Reading the interface of a minibinder for protochlorophyllide reductase

The starting design is a 63-residue minibinder that lays its first helix against the light-independent protochlorophyllide reductase iron-sulfur ATP-binding protein of Heliobacterium modesticaldum. Every structure and binding effect described here is computed, and none is measured.

Target sequence: MIIAVYGKGGVGKSTTTSNLAVAIAKTGRRVLQIGCDPKSDSTFTIAGRMIPTVVEILDKFNYHYESIEPDDLVVQGYAGVCVVETGGPPAGSGCGGYVVGETVKLLEKLDIMRQYDVILFDVLGDVVCGGFATPLQYADLACIVSSNDFDALFAANRICESIVEKNASGYDVKLAGVIGNRCDQVDLLETFTRRIEAPLMGVVPRNEEVRQSRVKGYTLFELEEMGEPVSEMTGEFRKMAAYLLSQPDGVVPNAVGTREMFELFRGEDLPWKGSNGKTAASTPSVP

Starting binder sequence: MRFDQDISEESFPEKFALFAWRLETGNDPSPEALRKFRKYLKENYGDYLSDEFTEKLIEYISR

Modelled complex:
């Protein structure tokens, strides 16, 4: 089963993908996570370090890919999750989509993906163009990671448009659902997922331990083993893993037009002074 | 055959075009494979490769 994970930059897509990979692997499945972002930081928490990219290894072999073995590219990390980073072009060389596209084709050519029960592509988020669309050509399911805000959901809708376009072009990829991340409120997410006729697969609350785990190189499951109070969050990932492992059919999402996106939330509550939750009137439990 | 060494660091897209040729065609110099590859380069690398380099690459692999 091949899953492509998309989402706007900064929504916590790579952290979400890594914790989902661990949740799936803990059911006994062989899991590969492929980082398809030129930043090359997708796999950091699984590997516990930055790993060599496919681009770097290709350069080391003078692009004689025939001499490259799967073990040159794949690193085994926490919970037995295996990881690969595609890498990207040098800074200033333009869009990295062609580099990602060619490196994903190399992974297929080397038969790496067939060695795993579940493959997660962690893809550069709101841009589904050129080579960044290549994971959708291999995927059975797509997931979209989003926060509960307009900018993240606008990017989520562009990803939905790309899924519609791929289906119209004869690819079989379906949307499994949207994953809410860093969400204390879900009103915009629920409005959006209802409108596109796709599931809200799970909601991960905002948590300082999640932020710090990324910097220190820990997954939520490692933090849970250390006794940190993250069981609500790991529980969400276990539920989402179980949902994906049920092999849902998915949907072709009912993507919205750009103008409709601006109108969709016009009647929703807008942030007021104190919308960070600190000025919300609390009714004391004590009279 | 030393064109990897003839390509400067600023020619990164050219290295990937050569890699793509090897990956997509298996170094097949047939007229059909070369026509398909020229189309592929235009579609995937057209913003990064000059027409002059593309033709030099096609000439090189046709030898």
């Amino acid at each position: 089963m091949i899953i492509a994970v998309y989402g706007k930059g900064g929504v916590g897509k790579s952290t979400t993908t890594s914790n989902l990979a661990v949740a799936i692997a803990k059911t006994g499945r062989r899991v590969l996570q492929i980082g398809c972002d030129p930043k090359s930081d997708s796999t950091f928490t699984i590997a516990g370090r930055m790993i060599p990219t496919v681009v770097e290894i290709l350069d080391k072999f003078n692009y004689h890919y025939e001499s490259i073995e799967p073990d040159d590219l794949v690193v085994q990390g926490y919970a037995g999750v295996c990881v690969v980073e595609t890498g990207g072009p040098p800074a200033g060389s333009g869009c990295g989509g062609y580099v990602v596209g060619e490196t994903v084709k190399l992974l297929e050519k080397l038969d790496i993906m067939r060695q795993y029960d579940v493959i997660l592509f962690d893809v550069l988020g709101d841009v589904v163009c050129g080579g960044f669309a290549t994971p959708l050509q291999y995927a059975d399911l797509a997931c979209i990671v989003s926060s509960n805000d307009f900018d993240a959901l606008f990017a989520a809708n562009r990803i939905c448009e790309s899924i519609v376009e791929k289906n119209a072009s004869g690819y079989d990829v379906k949307l499994a659902g949207v994953i809410g991340n860093r969400c204390d409120q879900v009103d915009l997410l629920e409005t959006f997922t209802r409108r596109i006729e796709a599931p809200l697969m799970g909601v991960v609350p905002r948590n300082e331990e999640v932020r710090q785990s990324r910097v220190k190189g820990y997954t939520l499951f490692e933090l849970e083993e250390m006794g940190e109070p993250v069981s609500e969050m790991t529980g969400e990932f276990r539920k989402m893993a179980a949902y994906l492992l049920s092999q849902p059919d998915g949907v072709v999402p009912n993507a919205v037009g750009t103008r409709e996106m601006f109108e969709l939330f016009r009647g929703e509550d807008l942030p007021w002074k104190g919308s960070n939750g600190k000025t919300a009137a609390s009714t004391p439990s004590v009279p | 055959m030393r064109f990897d060494q003839d390509i400067s660091e600023e020619s990164f897209p050219e290295k990937f075009a050569l890699f793509a040729w090897r990956l997509e065609t298996g170094n097949d110099p047939s007229p059909e494979a070369l026509r398909k590859f020229r189309k592929y380069l235009k579609e995937n690398y057209g913003d990064y490769l000059s027409d002059e380099f593309t033709e030099k690459l096609i000439e090189y692999i046709s030898r």

Along helix 1, binder F12, F16, F19 and L23 cover a largely nonpolar stretch of the target that includes V55, P89, P90, V99, Y65 and L106. Binder A20 and E24 face target E102, and binder R22 reaches target Y63, H64 and Y65. From helix 2 and the following loop, binder Y40, Y45 and Y48 meet target E102, Y98 and G94, respectively.

Each design makes one change to the template, the best binder so far, and is compared with it.

Design 1. Q: Could R22->F, in helix 1, cost the binder some of its grip on the target? A: No, the predicted grip stays about as before. The arginine hydrogen-bonds to target H64 and the backbone of Y63, while its own backbone bonds to target Y65. Phenylalanine gives up these bonds and rests against Y65 instead. That packing, with a new bond from binder Y45 to target E102, may offset the loss. The template stays.

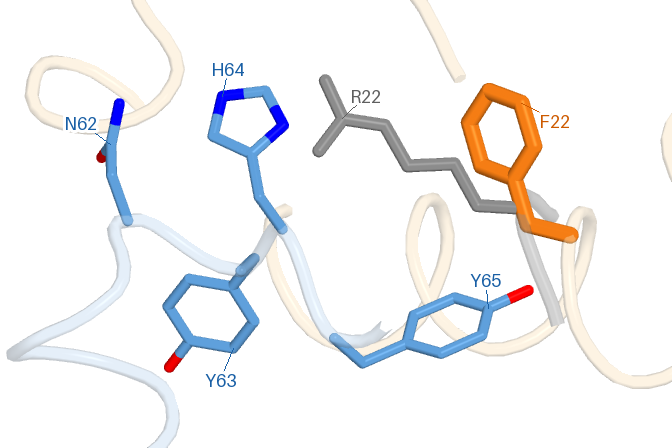
R22->F beside target N62, Y63, H64 and Y65, with the old side chain in gray, the new one in orange and target residues in blue. Only one of the repeated predictions is pictured each time, with dashes for its possible hydrogen bonds; the description keeps to bonds found in a majority of the models.

Design 2. Q: Good or bad for binding: Y40->E, in helix 2? A: Neither, by prediction. The tyrosine's hydrogen bond to target E102 disappears, and glutamate finds no lasting partner. The binder repositions, bringing its F3 against target Y65 and E66 and forming a backbone bond between its L49 and target S93. These may compensate. The change is not kept.

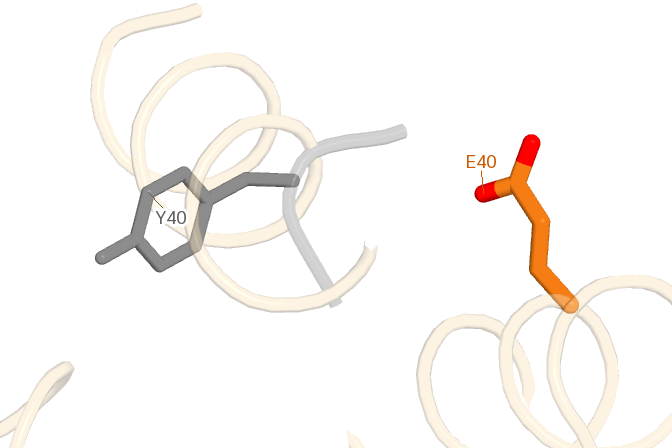
Y40->E, with the old binder laid onto the new pose and no target residue near enough to draw.

Design 3. Q: Does F12->K, in helix 1, strengthen or weaken the complex with the target? A: It weakens the modelled complex. Phenylalanine sits among target V55, P89, P90 and V99, whereas with lysine the binder cannot be placed reliably. A flexible, charged side chain is probably a poor match for this nonpolar patch. F12 stays.

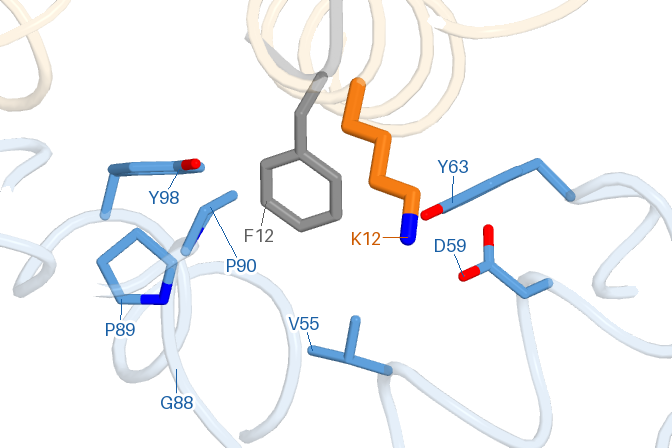
F12->K with target V55, D59, Y63, G88, P89, P90 and Y98.

Design 4. Q: Suppose we introduce F12->W. What happens to binding? A: Predicted binding stays roughly put. The pose moves, and tryptophan keeps target P89, P90 and V99, trades V55 for S93, and hydrogen-bonds to Y63. The patch seems to accept a larger aromatic side chain without rewarding it, so the template is unchanged.

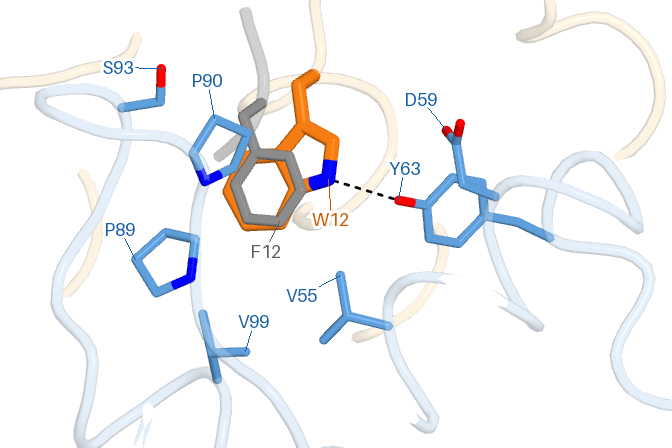
F12->W with target V55, D59, Y63, P89, P90, S93 and V99.

Design 5. Q: Gain, loss or no change from F12->T? A: A predicted loss. No dependable pose emerges, and threonine is probably too short and polar to fill the space between the target's valines and prolines. Taken together, the changes at binder position 12 suggest a need for a broad aromatic surface. The template keeps F12.

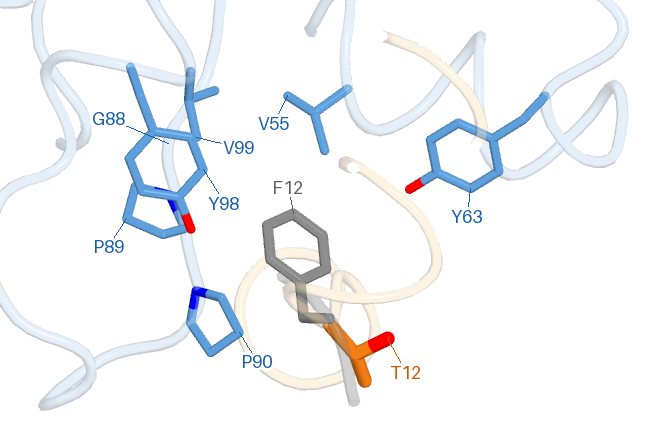
F12->T with target V55, Y63, G88, P89, P90, Y98 and V99.

Design 6. Q: Is A20->N, in helix 1, bad news for binding? A: Yes, binding is expected to suffer. Alanine's methyl group lies against target E102, and with asparagine the binder's placement becomes uncertain. There may be too little room for a larger side chain, even one able to hydrogen-bond. The change is dropped.

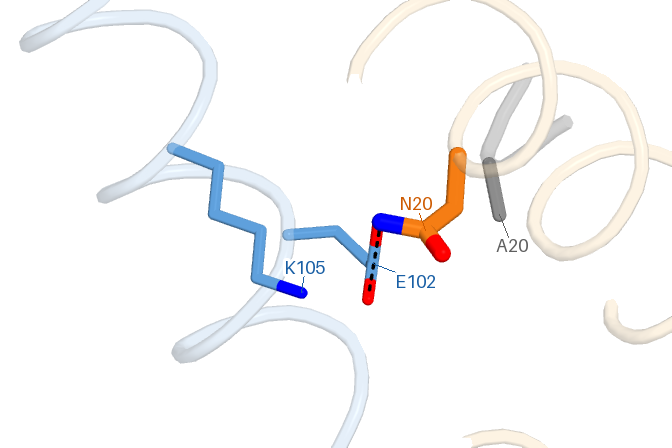
A20->N with target E102 and K105.

Design 7. Q: Could A20->E cost the binder some of its grip? A: Yes, the predicted grip loosens. Again the snug alanine contact gives way to an unreliable pose. Glutamate would put a negative charge beside target E102, but neutral asparagine also does worse here, so crowding is the likelier shared cause. A20 stays.

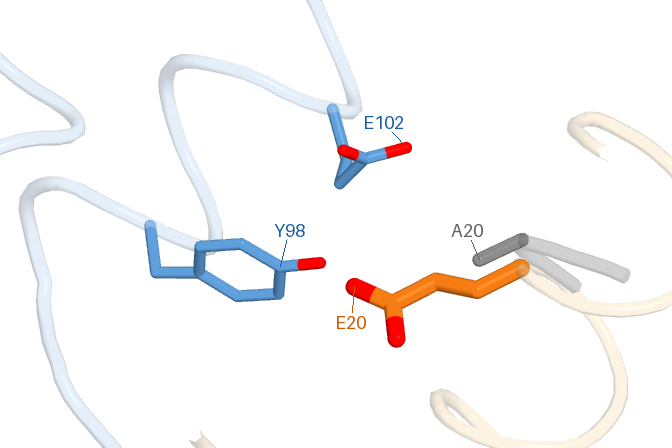
A20->E with target Y98 and E102.

Design 8. Q: Good or bad for binding: Y48->R, in the loop after helix 2? A: Bad, the prediction says. Tyrosine leans on target G94, while the arginine design settles into no trustworthy arrangement. A long, positive side chain may not suit this spot, though the contacts cannot show why. The template stands.

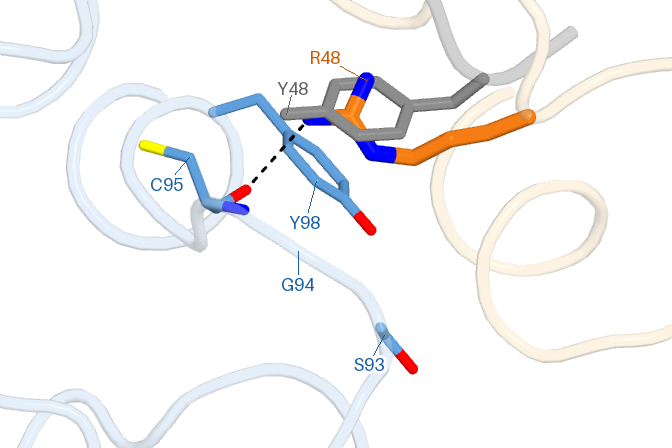
Y48->R with target S93, G94, C95 and Y98.

Design 9. Q: Does L23->Y, in helix 1, strengthen or weaken the complex? A: It is predicted to weaken it. Leucine nestles among target Y65, K105, L106 and K109, where the lysines' carbon chains can serve as nonpolar walls. With tyrosine the docking is left in doubt, perhaps because the long, rigid ring does not fit. L23 is retained.

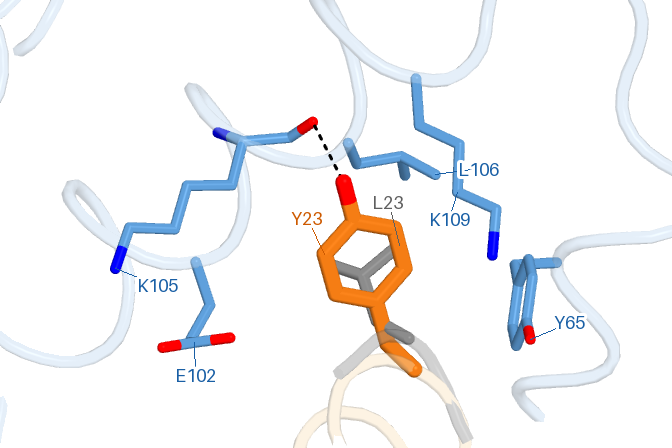
L23->Y with target Y65, E102, K105, L106 and K109.

Design 10. Q: Suppose we introduce E24->N, in helix 1. What happens to binding? A: Predicted binding increases. Glutamate forms a salt bridge with target K105 but also sits near the like charge of target E102. Asparagine gives up the bridge and hydrogen-bonds to E102, so replacing repulsion with a bond appears to be worth the price. Binder I7, Y45 and L49 also gain contacts with target E56, E102 and Y98, respectively. This design becomes the template.

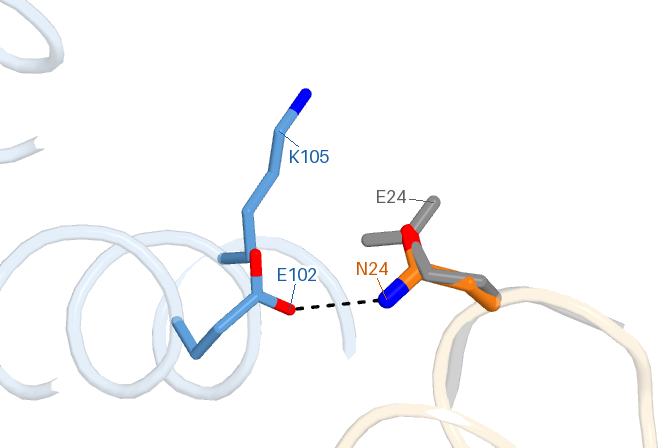
E24->N with target E102 and K105.

Design 11. Q: Gain, loss or no change from E9->F, in the loop before helix 1? A: A large predicted loss. Glutamate only brushes target P90, A91 and S93, and phenylalanine makes no steady contact. Binder Y48 gains a bond to the backbone of target C129, but binder F3 leaves target P52 and binder I7 leaves target V55 and E56. The change may disturb the loop carrying those residues. E9 stays.

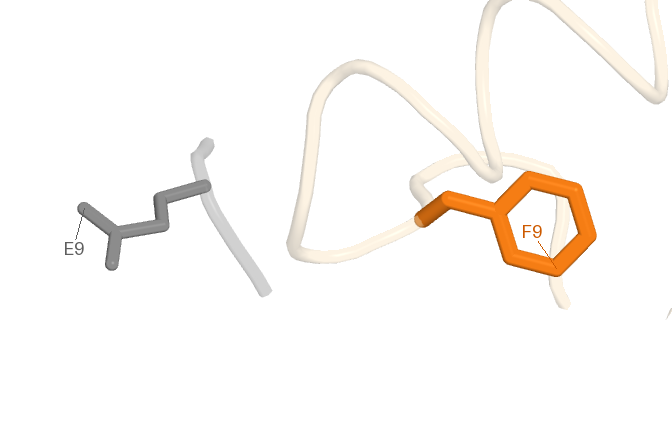
E9->F, with the old binder laid onto the new pose and no target residue within drawing range.

Design 12. Q: Is Y40->F bad news for binding? A: Yes, modelled binding suffers badly. Tyrosine both bonds to and packs against target E102, while phenylalanine, lacking the hydroxyl, merely grazes target K105. Binder F3 and I7 again lose their holds on target P52, V55 and E56. The hydroxyl seems to matter in this pose, yet Y40->E loses the same bond at no clear cost on the earlier template, where the binder repositions. The bond alone therefore cannot explain both results. Y40 is kept.

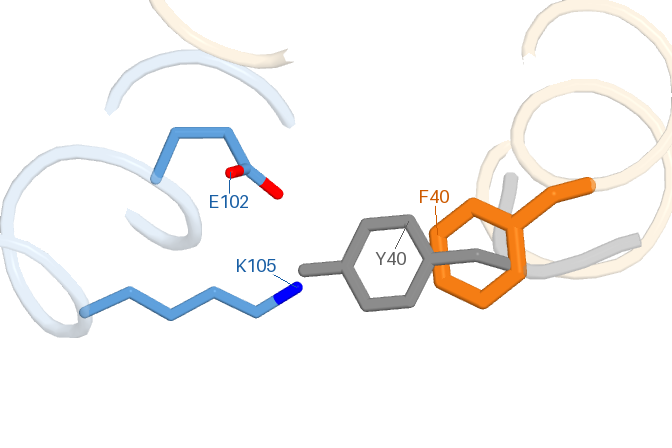
Y40->F with target E102 and K105.

Design 13. Q: Could L57->I, in helix 3, cost the binder some of its grip? A: No, the computed grip tightens. Both side chains pack against target Y98, so the direct contact does not explain the gain. Binder D47 now touches target C129 and bonds to the backbone of G130, while binder F3 loses target P52. Isoleucine's different branching may reseat the nearby loop. This design is the new template.

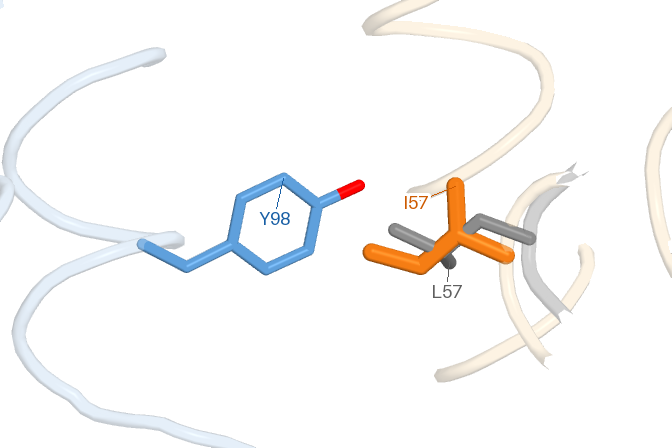
L57->I with target Y98.

Design 14. Q: Good or bad for binding: F53->L, in helix 3? A: Bad, as modelled. The ring lies against target C95 and Y98, and the smaller leucine appears unable to reach them. Binder D47 loses its bond to target G130, and binder F16 its contact with target T103. New contacts from binder N24 to target K105 and binder L41 to target Y98 apparently fail to compensate. F53 remains.

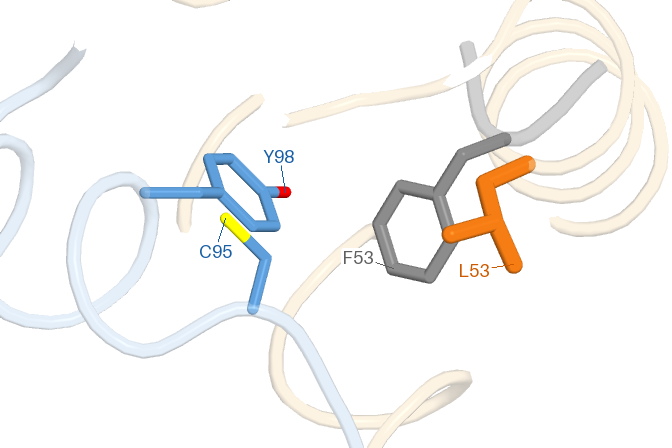
F53->L with target C95 and Y98.

Design 15. Q: Does Y48->E strengthen or weaken the complex? A: It strengthens the predicted complex. In the current template, tyrosine packs against target C95, G97, C129, G130 and F132 and bonds to the backbone of G97. Glutamate packs against target C95, G97, Y98 and G130 and bonds to the backbones of G97, Y98 and G131. These last residues lie near the starts of helices, where free backbone NH groups typically welcome a negative charge. That could also explain arginine's poorer showing on the earlier template. The change is carried forward.

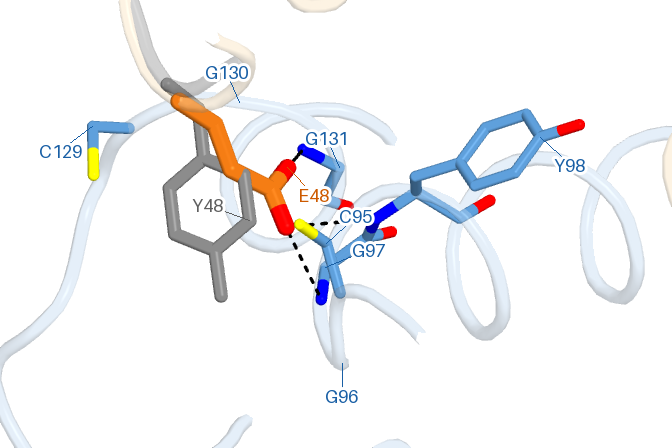
Y48->E with target C95, G96, G97, Y98, C129, G130 and G131.

Design 16. Q: Suppose we introduce E48->P. What happens to binding? A: Predicted binding decreases sharply. Proline has no carboxylate to bond to the target backbone, and it keeps none of glutamate's contacts. Its ring may also constrain the loop. The pose shifts and binder I7 leaves target V55, E56 and D59, despite gains such as a salt bridge from binder K15 to target D59. The template keeps E48.

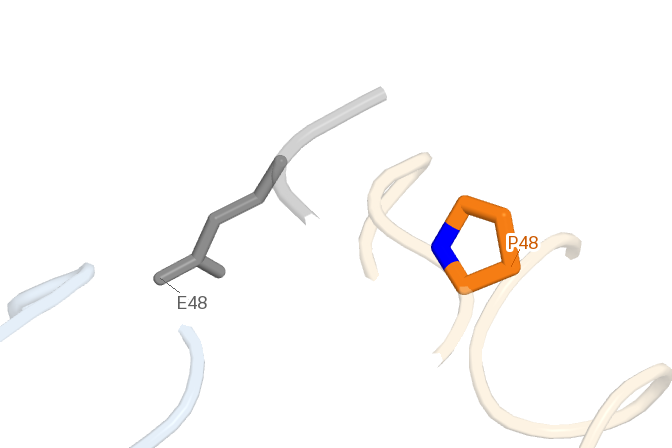
E48->P, with the old binder laid onto the new pose and no target residue close enough to show.

The best binder overall is design 15, which carries E24->N/Y48->E/L57->I. Its predicted binding is far better than that of the starting design, and its interface is modelled with confidence.

Final binder sequence: MRFDQDISEESFPEKFALFAWRLNTGNDPSPEALRKFRKYLKENYGDELSDEFTEKIIEYISR

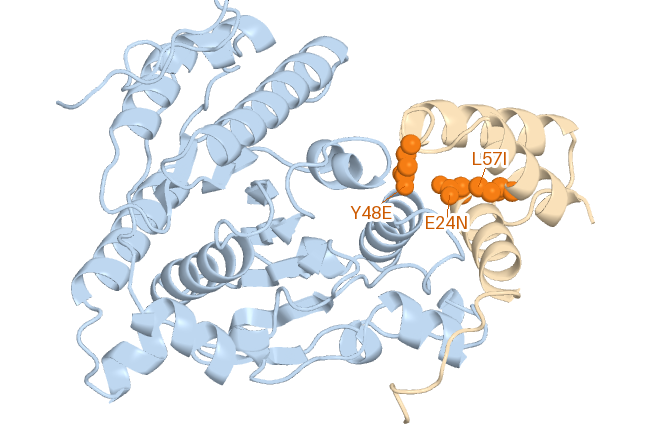
The whole final complex, with the target in pale blue, the binder in pale orange and the side chains that differ from the start as orange spheres.

What does this target want from a binder? On helix 1, the predictions favor an aromatic side chain at position 12 for the target's valine and proline patch, a small alanine at 20, and leucine over tyrosine at 23. Binder F16 and F19 complete this face, though neither is varied here. Position 22 accepts arginine or phenylalanine.

Around target E102, the predictions favor neutral hydrogen-bond donors: binder N24, Y40 and the untested Y45. Target Y98 is best served by binder F53 and I57, and the target backbone at G97, Y98 and G131 by glutamate at binder position 48.

The predictions argue against lysine or threonine at binder position 12, larger side chains at 20, a negative charge at 24, phenylalanine at 9 or 40, arginine or proline at 48, and leucine at 53. They also favor keeping binder I7 against target V55 and E56, since each of the largest predicted losses comes with that contact broken.